Stepwise substitutions in a 65-residue minibinder against a LysR family transcriptional regulator

The target is a LysR family transcriptional regulator from Lactobacillaceae; the sequence used may be one domain of it.

Target sequence: MEFRQLVYFRTILQAGSFTKAAKQLHMAQPPLSRQISQLEAELDVQLLNRRSTGVTPTDAGTLLFNYAEQLIVLRDQADHQVRFLGTAVSGKLRVGLISSAAGVLPSGLSSMTTHYPDIQLLITEGHTYQLVDQLSKRQLDAAIVRTPFSATGMQEKPLRAERMTAVVPKKYEHDLPAHLSIKDLADLPLIVYRRFRSIFAQTFYQAQINPFIASYCDDARTAVQLANARLGVALVPESVGLAYLGIGMTVHPINYAGWRTQVKLIWPKSQAESPLLKLFVSQFYD
Starting binder: MKKFDFDELSDPDKNFLKVLVRETKEGRASGKYKSDSSNPFYKMLLRFLKNQGVDDVSTAKRLLR

A model of the two together, with the target as the first chain:
Amino acid sequence: MEFRQLVYFRTILQAGSFTKAAKQLHMAQPPLSRQISQLEAELDVQLLNRRSTGVTPTDAGTLLFNYAEQLIVLRDQADHQVRFLGTAVSGKLRVGLISSAAGVLPSGLSSMTTHYPDIQLLITEGHTYQLVDQLSKRQLDAAIVRTPFSATGMQEKPLRAERMTAVVPKKYEHDLPAHLSIKDLADLPLIVYRRFRSIFAQTFYQAQINPFIASYCDDARTAVQLANARLGVALVPESVGLAYLGIGMTVHPINYAGWRTQVKLIWPKSQAESPLLKLFVSQFYD
Amino acid sequence: MKKFDFDELSDPDKNFLKVLVRETKEGRASGKYKSDSSNPFYKMLLRFLKNQGVDDVSTAKRLLR
């Protein structure tokens, strides 16, 4: 099995056709097709279903595609790290970012990319668990995520600790205190960020309240926008509530340590010696 | 060649230069690299300073003291 065959195979599946992949690879389609047929013959398995409407992977093809992505990433990392020891400062740094933490990136990153234009920052937005999974699969080099999470084999840098807040439309603000207890939520229609659903439900059970859940959503910014539309009271981290607060709305911190979260930078221990990754991580330290 | 003036740098450039200086000093202190010429952060520091139009080696010596 040759590395170029893995590159060809990945390109065909990404493009969805042999013709499109051949154009992207700057080669004719017949030699590309021959290389895949040779790979299938060597492995004694069919990797692709060839249809009039395009190309799809078999089960074996899906498995090989996942390995091919990891192998190509590792080769590119080796090439860039070796070149970084020379005079060519280049590389791709793949960073996962939760949507609520975009504001934590240090200003020195713009100087880095300005002075070293062959360095690319590749940002993937996602949810904490998705980003942790991508990091463990070497699809990302680093990620900025929010607790809770479990990340065996990772190094961590705390960036920001935050309390949970309620974003309250005026029509639901019936002499609410400036800082809310859990029991103050009992009679409010709540908009809940789905990732925290189980944590909130356990807390409500322990507090012997059963608030009405007006909506579930997958993003804290969306929760604030639903509250701005007067659908209910959003439970979000403080920074999100303050950043997207609408007219006729108030932000009330929730006085409960069990709902505090922390934004953290995480990266694999096995990658700690990469000069490009070290350069990126170092910009978060004073 | 012009005189190096840290205070005339933009805030992003100030912060990035501080990182390059810190990482270069860390590499020296740890003994991770045989010399400055094998330290990738020293090489980046020199290029950054050269792009500022200053004498890179003499300015780096002053920043790394």

All structures and binding effects described here came from computation; none were measured.

1. In simulations of the complex with the target, the M44L variant was predicted to bind less favorably than the template, which at this point was the starting binder. Met44 sits on the binder's second helix, where it packed against the target's Phe84, Val89, Tyr116 and Leu279, and its backbone hydrogen-bonded to Tyr116. Leu44 kept every one of those contacts in the model, so the position itself doesn't explain the drop. The differences lay elsewhere: binder Glu23 lost its salt bridge with target Lys278, and binder Phe41 no longer packed on Pro275. Those losses may have outweighed new backbone hydrogen bonds from Pro12 and Asp13 to target Ser111. Met44 stayed.

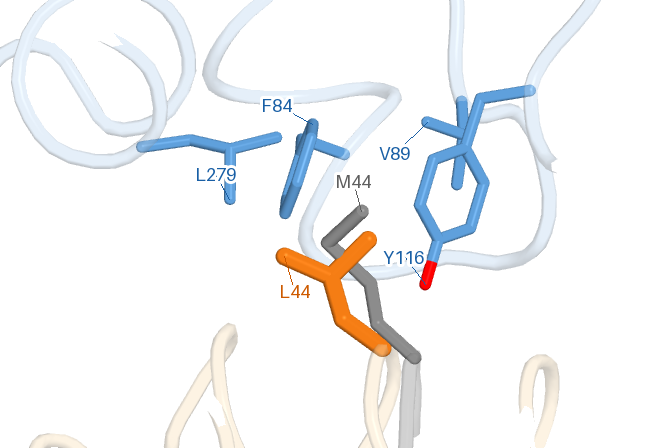
Close-up of M44L, with the old side chain in gray, the new one in orange and target residues Phe84, Val89, Tyr116 and Leu279 in blue. Dashes in these pictures mark polar contacts in a single prediction; the discussion ignores those that don't recur across predictions.

2. With D11H/F16Y/E26L installed, the binder was predicted to be a far inferior one. All three residues are on helix 1. Asp11 made only slight contact with target Ser107. Phe16 packed against Ser111, Met112, Tyr116 and Leu279, and Glu26 formed a salt bridge with Lys278. The triple variant gave no reliable placement on the target, so there are no new contacts to compare. E26L removed a charge that had a partner, which probably hurt, but the three substitutions were never separated here and none can be singled out. The template was unchanged.

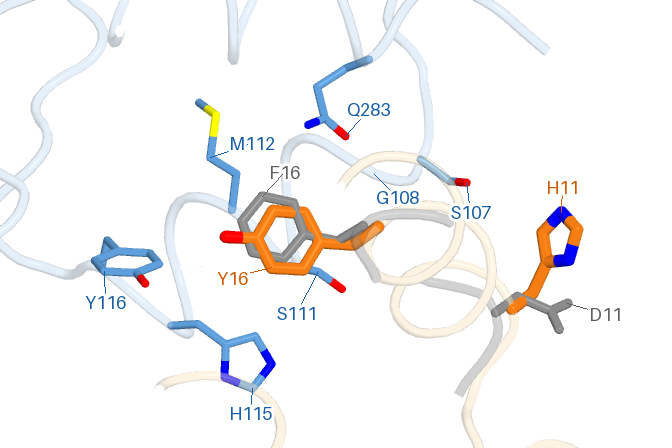
Close-up of F16Y and D11H, with target residues Ser107, Gly108, Ser111, Met112, His115, Tyr116 and Gln283 drawn.

3. This was the binder carrying D13K, which was predicted to underperform the template by a wide margin. Asp13, near the start of helix 1, hydrogen-bonded through its side chain to target Ser111 and His115. With lysine there, the model could no longer place the binder with any confidence. The substitution swapped a short negative side chain for a long positive one, and the likely reason for the loss is that this spot depends on the acid. Asp13 stayed.

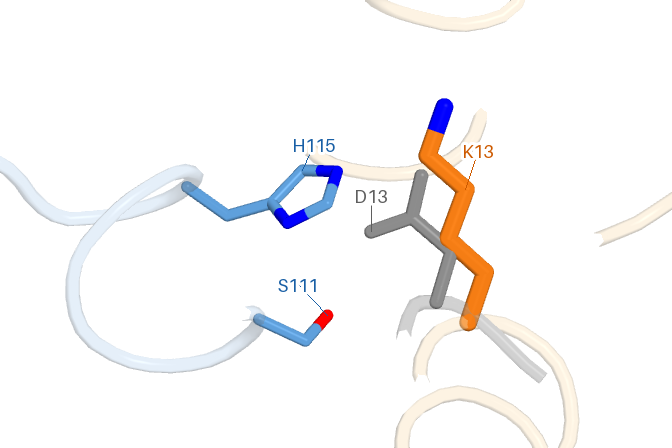
Close-up of D13K, with target residues Ser111 and His115 drawn.

4. Engineered into the template, the V19I/K43S/M44L combination was computed to loosen binding to the target. Ile19 packed on Ser282 and Gln283 just as Val19 had. Lys43, on helix 2, had used its side chain to hydrogen-bond to the backbone of Leu85 and Gly86; Ser43 made no lasting contact, perhaps because it is too short to reach. Leu44 kept Val89, Tyr116 and Leu279 but lost Phe84. Binder Glu23 also lost both its salt bridge with Lys278 and its hydrogen bond to Ser282. M44L had already looked worse alone in step 1, so the share owed to the other two is unknown. None of the three was kept.

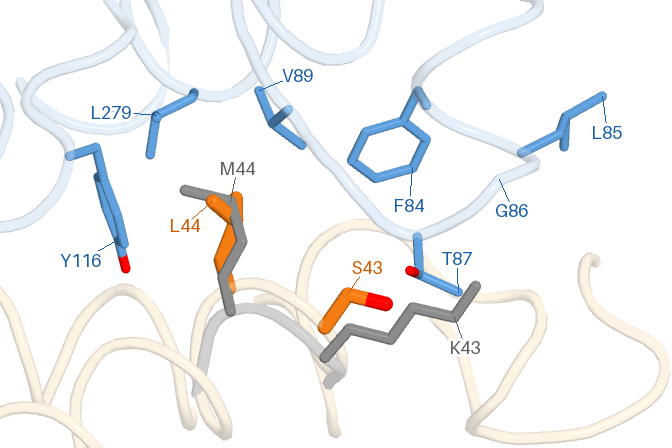
Close-up of M44L and K43S, with target residues Phe84, Leu85, Gly86, Thr87, Val89, Tyr116 and Leu279 drawn.

5. The predicted binding outcome for E23L, with the template as the point of comparison, was a gain. Glu23, midway along helix 1, packed on Lys278 and Ser282, paired its charge with Lys278 and hydrogen-bonded to Ser282. Leu23 gave up the salt bridge and the hydrogen bond, kept the packing on both residues and added Leu279. A plausible reading is that greasy contact with Leu279 and the carbon chain of Lys278 was worth more than the lost polar contacts, especially as binder Glu26 still paired with that lysine. There were costs too, since Phe16 no longer packed on Leu279. E23L was carried forward into the template.

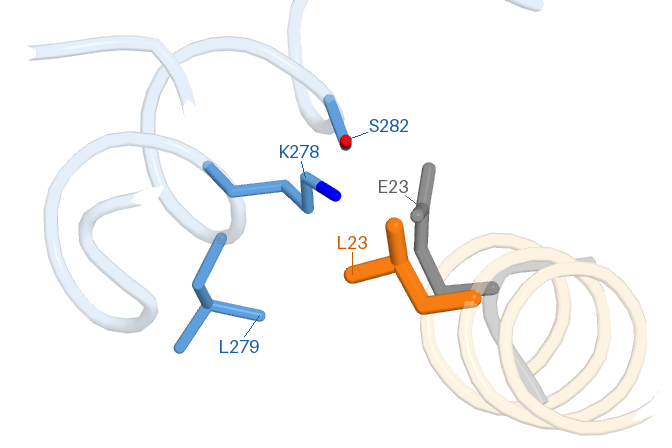
Close-up of E23L, with target residues Lys278, Leu279 and Ser282 drawn.

6. Q52I probably impaired binding, according to the prediction. Residue 52 lies toward the far end of helix 2, at the rim of the interface, where Gln52 only grazed target His115. Ile52 did much the same. Around it, contacts were traded: Pro40 moved from Val89 to Phe84, Met44 regained Phe84, and Lys43 recovered a side-chain hydrogen bond to the backbone of Leu85 while losing its packing on Gly86 and Thr87. That is not an obvious net loss, and the contacts don't explain the result. Gln52 stayed.

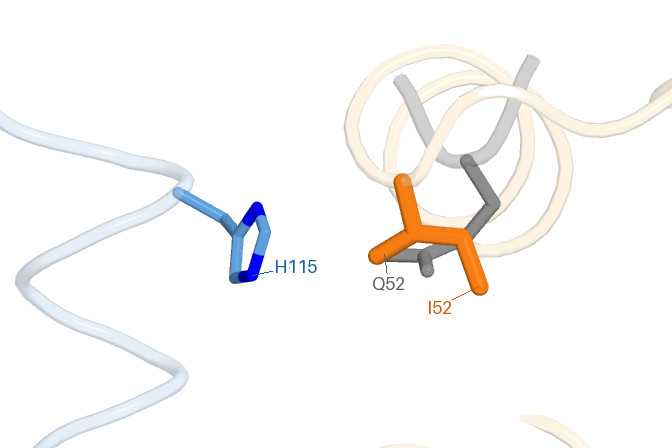
Close-up of Q52I, with target residue His115 drawn.

7. In simulations of the complex with the target, the F41Y variant was predicted to bind more favorably than the template. Residue 41 is near the start of helix 2. In the template Phe41 packed on Val89, Pro275, Lys278 and Leu279. Tyr41 kept its packing on Pro275 and gained a side-chain hydrogen bond to that residue's backbone, though the other three contacts dropped out of the model. Tyrosine is essentially phenylalanine plus a hydroxyl, so the likely benefit is a polar contact added without giving up the ring. Binder Lys32 also no longer sat close to the like-charged Lys278. F41Y joined E23L in the template.

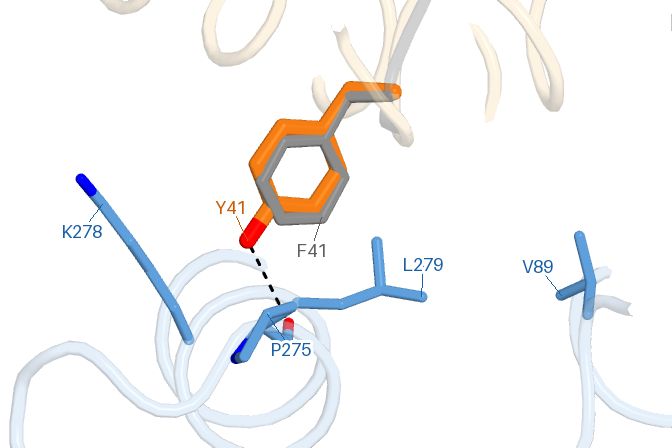
Close-up of F41Y, with target residues Val89, Pro275, Lys278 and Leu279 drawn.

8. With R65K installed, the binder was predicted to be an equivalent one. Arg65 is the last residue of the chain, in a loose tail, and it made no lasting contact with the target. Lys65 made none either. The substitution also preserved the positive charge, so little change would be expected on either count. With nothing gained, Arg65 stayed.

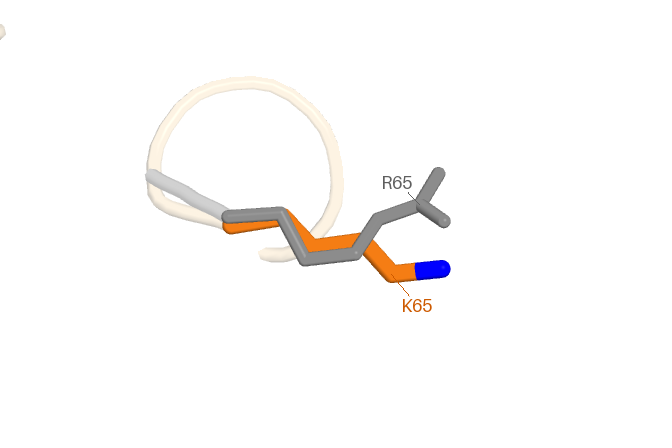
Close-up of R65K, with no target residue close enough to be drawn.

9. This was the binder carrying Y41I, which was predicted to underperform the template by a wide margin. It revisited the position from step 7. Tyr41 had its side-chain hydrogen bond to the backbone of Pro275 and its packing on that residue; Ile41 lost both and packed on Leu279 instead. Some contacts appeared nearby, including a backbone hydrogen bond between binder Ser38 and target Gly86, and Pro40 packing on Val89 and Pro275. They evidently didn't compensate. Isoleucine is hydrophobic but has neither a ring nor a hydroxyl, which suggests that this spot wants an aromatic side chain and not just a greasy one. Tyr41 stayed.

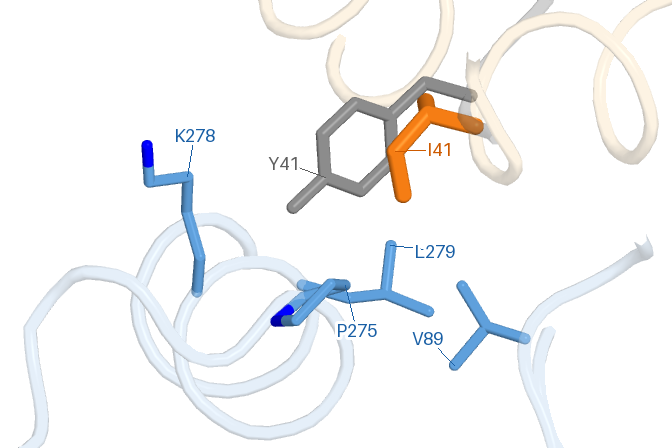
Close-up of Y41I, with target residues Val89, Pro275, Lys278 and Leu279 drawn.

10. Engineered into the template, the K43Y mutation was computed to loosen binding to the target severely. Lys43 was again using its side chain to hydrogen-bond to the backbone of Leu85 and Gly86. In the variant's model the whole binder sat differently on the target, and Tyr43 packed on Thr250, a residue outside the original site. Because the placement changed, a contact-by-contact comparison means little. A bulky aromatic ring may simply not have suited the place where a slim, charged chain had fitted. Lys43 stayed.

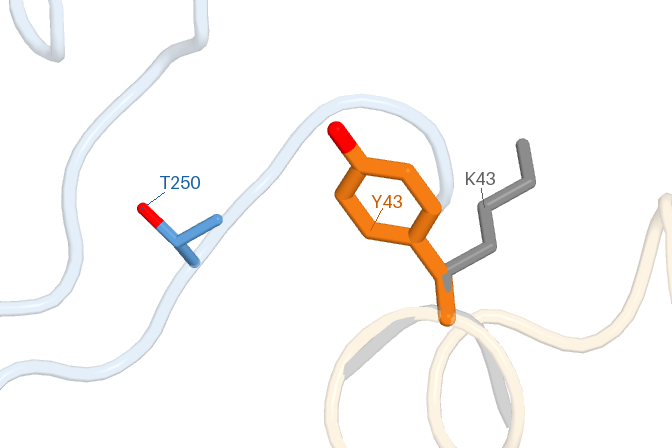
Close-up of K43Y, with the old binder laid onto the new pose and target residue Thr250 drawn.

11. The predicted binding outcome for D13N/R22E/Y41Q, with the template as the point of comparison, was a heavy loss. In the template, Asp13 hydrogen-bonded to Ser111 and His115, the side chain of Arg22 hydrogen-bonded to the backbone of Ser282 and Asp286, and Tyr41 both packed on Pro275 and hydrogen-bonded to its backbone. The variant had no dependable placement. R22E put a negative charge where a positive one had been sitting near target Asp286, an unfavorable swap on charge alone. Still, three contacting residues changed together, so the damage can't be divided among them. The template was unchanged.

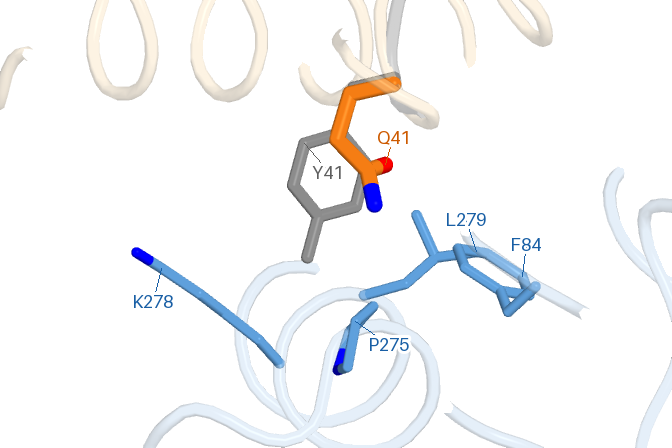
Close-up of Y41Q, with the variant laid onto the earlier design's pose and target residues Phe84, Pro275, Lys278 and Leu279 drawn.

12. L20S probably impaired binding, and by a large amount in the prediction. Leu20, on helix 1, touched target Tyr116 and Leu279 only lightly, and Ser20 had no lasting contact at all. Binder Phe16 also stopped packing on Gln283. These direct losses look small beside the size of the drop. One possibility is that Leu20 matters mostly inside the binder, where a hydrophobic side chain could help hold the helices together and a small polar one could not, but the contacts don't show this. Leu20 stayed.

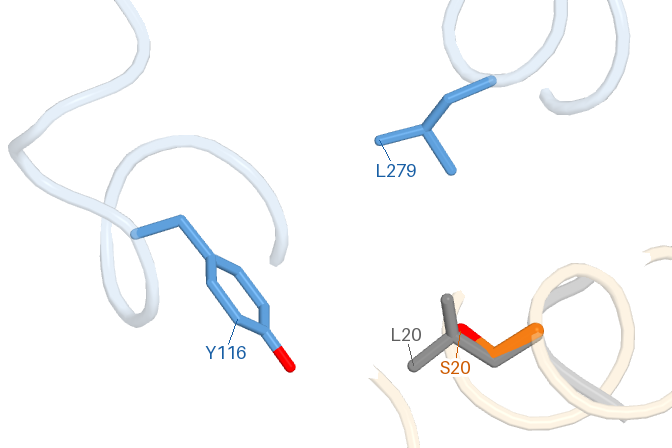
Close-up of L20S, with target residues Tyr116 and Leu279 drawn.

13. In simulations of the complex with the target, the F16Q variant was predicted to bind far less favorably than the template. Phe16 packed on Ser111, Met112, Tyr116 and Gln283. Gln16 still packed on Ser111 and Met112, and its side chain picked up hydrogen bonds to the backbone of Gly108 and to Gln283, but contact with Tyr116 was gone. So the variant had more hydrogen bonds at this position and a much worse prediction. The likely reason is that a polar side chain is a poor replacement for a hydrophobic ring beside Met112 and Tyr116. Phe16 stayed.

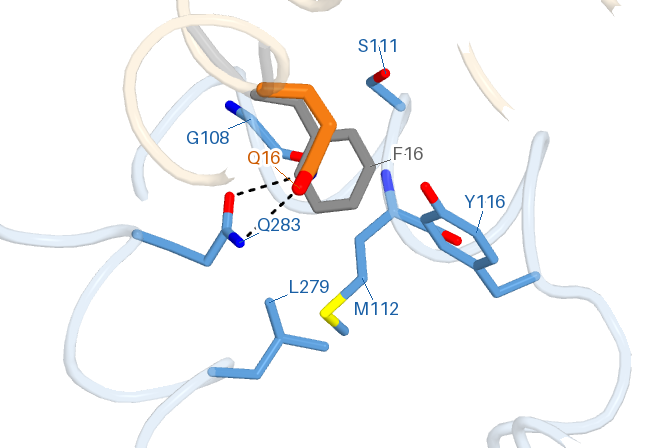
Close-up of F16Q, with target residues Gly108, Ser111, Met112, Tyr116, Leu279 and Gln283 drawn.

14. With N15E/F16M/F48E installed, the binder was predicted to be a far inferior one. Asn15 hydrogen-bonded to Ser107, Phe16 made the contacts described in step 13, and Phe48, on helix 2, packed on His115. No trustworthy placement came out of the model. Two aromatic side chains were lost at once, one of them to a charged residue, which probably contributed. Step 13 showed position 16 to be sensitive, but glutamine is not methionine, and the share of each substitution remains open. The template was unchanged.

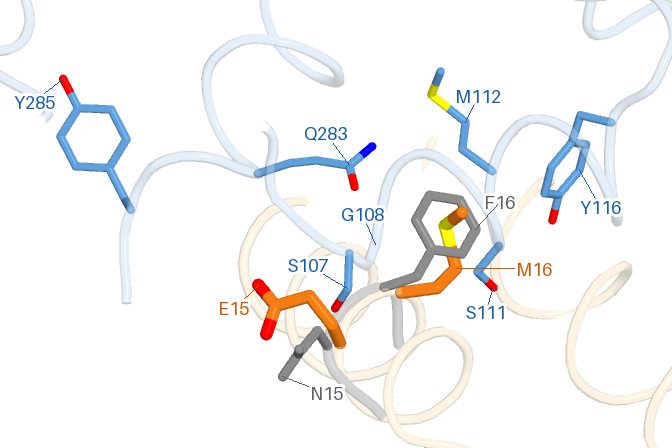
Close-up of F16M and N15E, with the variant laid onto the earlier design's pose and target residues Ser107, Gly108, Ser111, Met112, Tyr116, Gln283 and Tyr285 drawn.

15. This was the binder carrying V19I/Y41F/R47K, which was predicted to underperform the template by a wide margin. Val19 packed on Ser282 and Gln283. Tyr41 had its packing and hydrogen bond at Pro275. Arg47, on helix 2, packed on Tyr116 and hydrogen-bonded through its side chain to the backbone of His115. The model again gave no convincing placement. Y41F undid the substitution of step 7 by removing the hydroxyl, so some loss was to be expected, but phenylalanine had been workable there before. The rest may come from the other two or from the combination, and the data can't say which. All three original residues stayed.

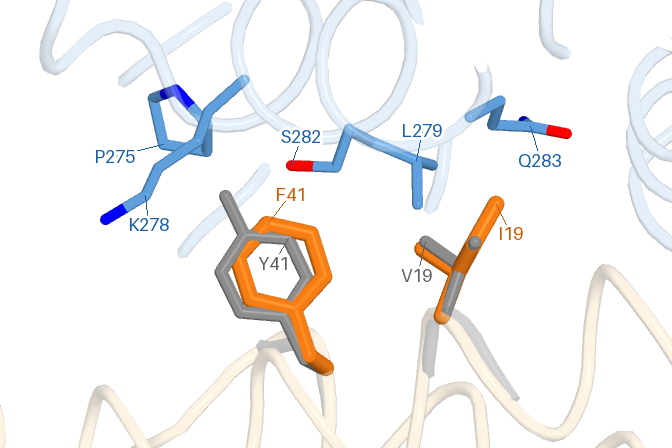
Close-up of Y41F and V19I, with the variant laid onto the earlier design's pose and target residues Pro275, Lys278, Leu279, Ser282 and Gln283 drawn.

16. Engineered into the template, the N15K/L17V/S58K combination was computed to tighten binding to the target. Asn15 had a single hydrogen bond, to Ser107. Lys15 gave that up, packed on Gly108, hydrogen-bonded through its side chain to the backbone of Gln283 and Tyr285, and formed a salt bridge with Asp286. Residues 17 and 58 had no lasting target contact before or after. Backbone hydrogen bonds from Pro12 and Asp13 to Ser111 also appeared. Opposite charges meeting at Asp286 make N15K the likeliest contributor, but it was not tested alone. All three substitutions were carried forward.

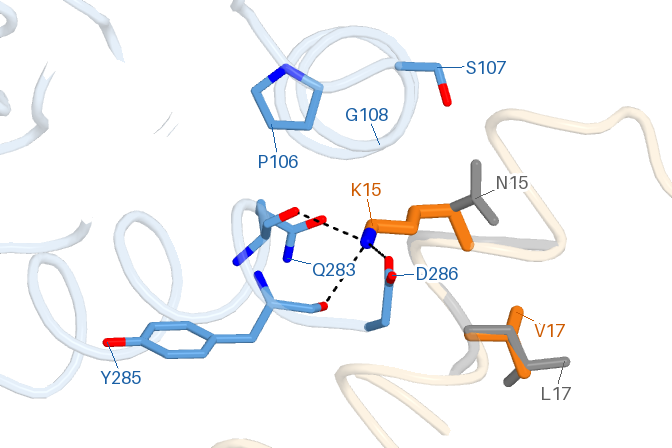
Close-up of N15K and L17V, with target residues Pro106, Ser107, Gly108, Gln283, Tyr285 and Asp286 drawn.

17. The predicted binding outcome for D13M, with the template as the point of comparison, was a heavy loss. Asp13 by now had a backbone hydrogen bond to Ser111 as well as its side-chain hydrogen bonds to Ser111 and His115. Methionine left the model without a confident placement. It has no charge and is a poor hydrogen-bonding partner, so the likely reason matches step 3: the acid itself is needed. Asp13 stayed.

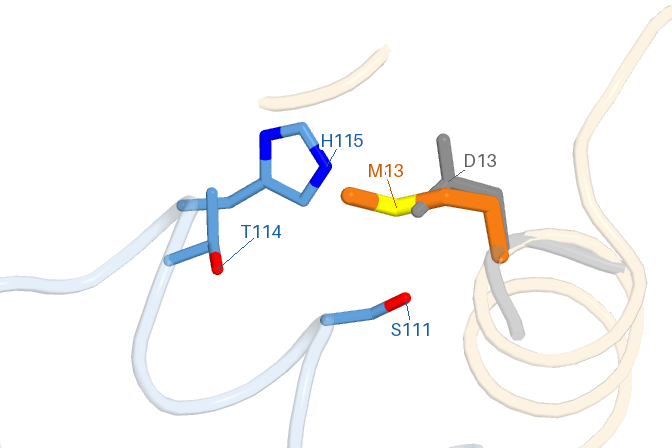
Close-up of D13M, with the variant laid onto the earlier design's pose and target residues Ser111, Thr114 and His115 drawn.

The best design overall was therefore the template from step 16, carrying E23L/F41Y/N15K/L17V/S58K. It was predicted to bind far better than the starting binder.

Final binder: MKKFDFDELSDPDKKFVKVLVRLTKEGRASGKYKSDSSNPYYKMLLRFLKNQGVDDVKTAKRLLR

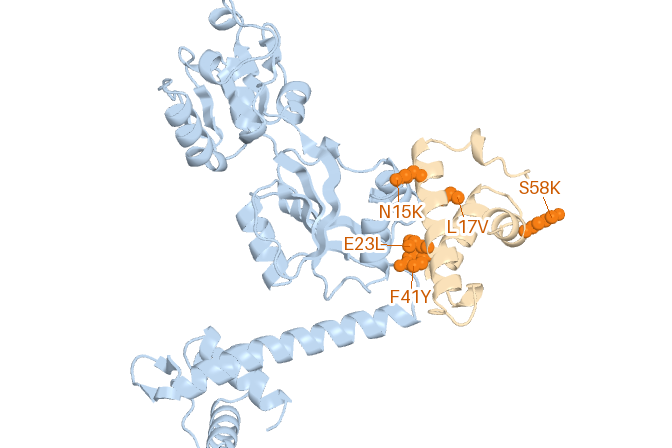
The whole final complex, with the target in pale blue, the binder in pale orange and the side chains that differ from the start as orange spheres.

What the predictions favor for this target is a two-helix face with a greasy center and well-placed charges around it. Position 16 should stay phenylalanine, against Met112 and Tyr116; glutamine fared badly there alone, and tyrosine and methionine did so in combinations. Position 41 favors an aromatic residue, tyrosine above phenylalanine, probably because it can also hydrogen-bond to the backbone of Pro275; isoleucine did badly. Position 23 favors leucine over glutamate, packing on Lys278 and Leu279, with Glu26 left to pair with the lysine. Met44 is best left alone, even though leucine makes nearly the same contacts.

Among the polar positions, Asp13 is the clearest requirement: lysine and methionine each fared badly there alone, and asparagine did so in a combination. Lys43 is worth keeping for its reach to the backbone of Leu85 and Gly86, and tyrosine should be avoided there. A lysine at 15 looks useful for reaching Asp286, with the caveat that it arrived with two other changes. Arg22 and Arg47 make sensible contacts, but they were only changed in groups, so their importance is likely, not shown. Leu20 should stay hydrophobic despite touching little of the target, while residue 65 can be either arginine or lysine. The broader lesson is that, in these predictions, extra hydrogen bonds didn't make up for a lost aromatic side chain at position 16, and that a matching set of contacts at the substituted position, as with M44L, didn't guarantee an equal result.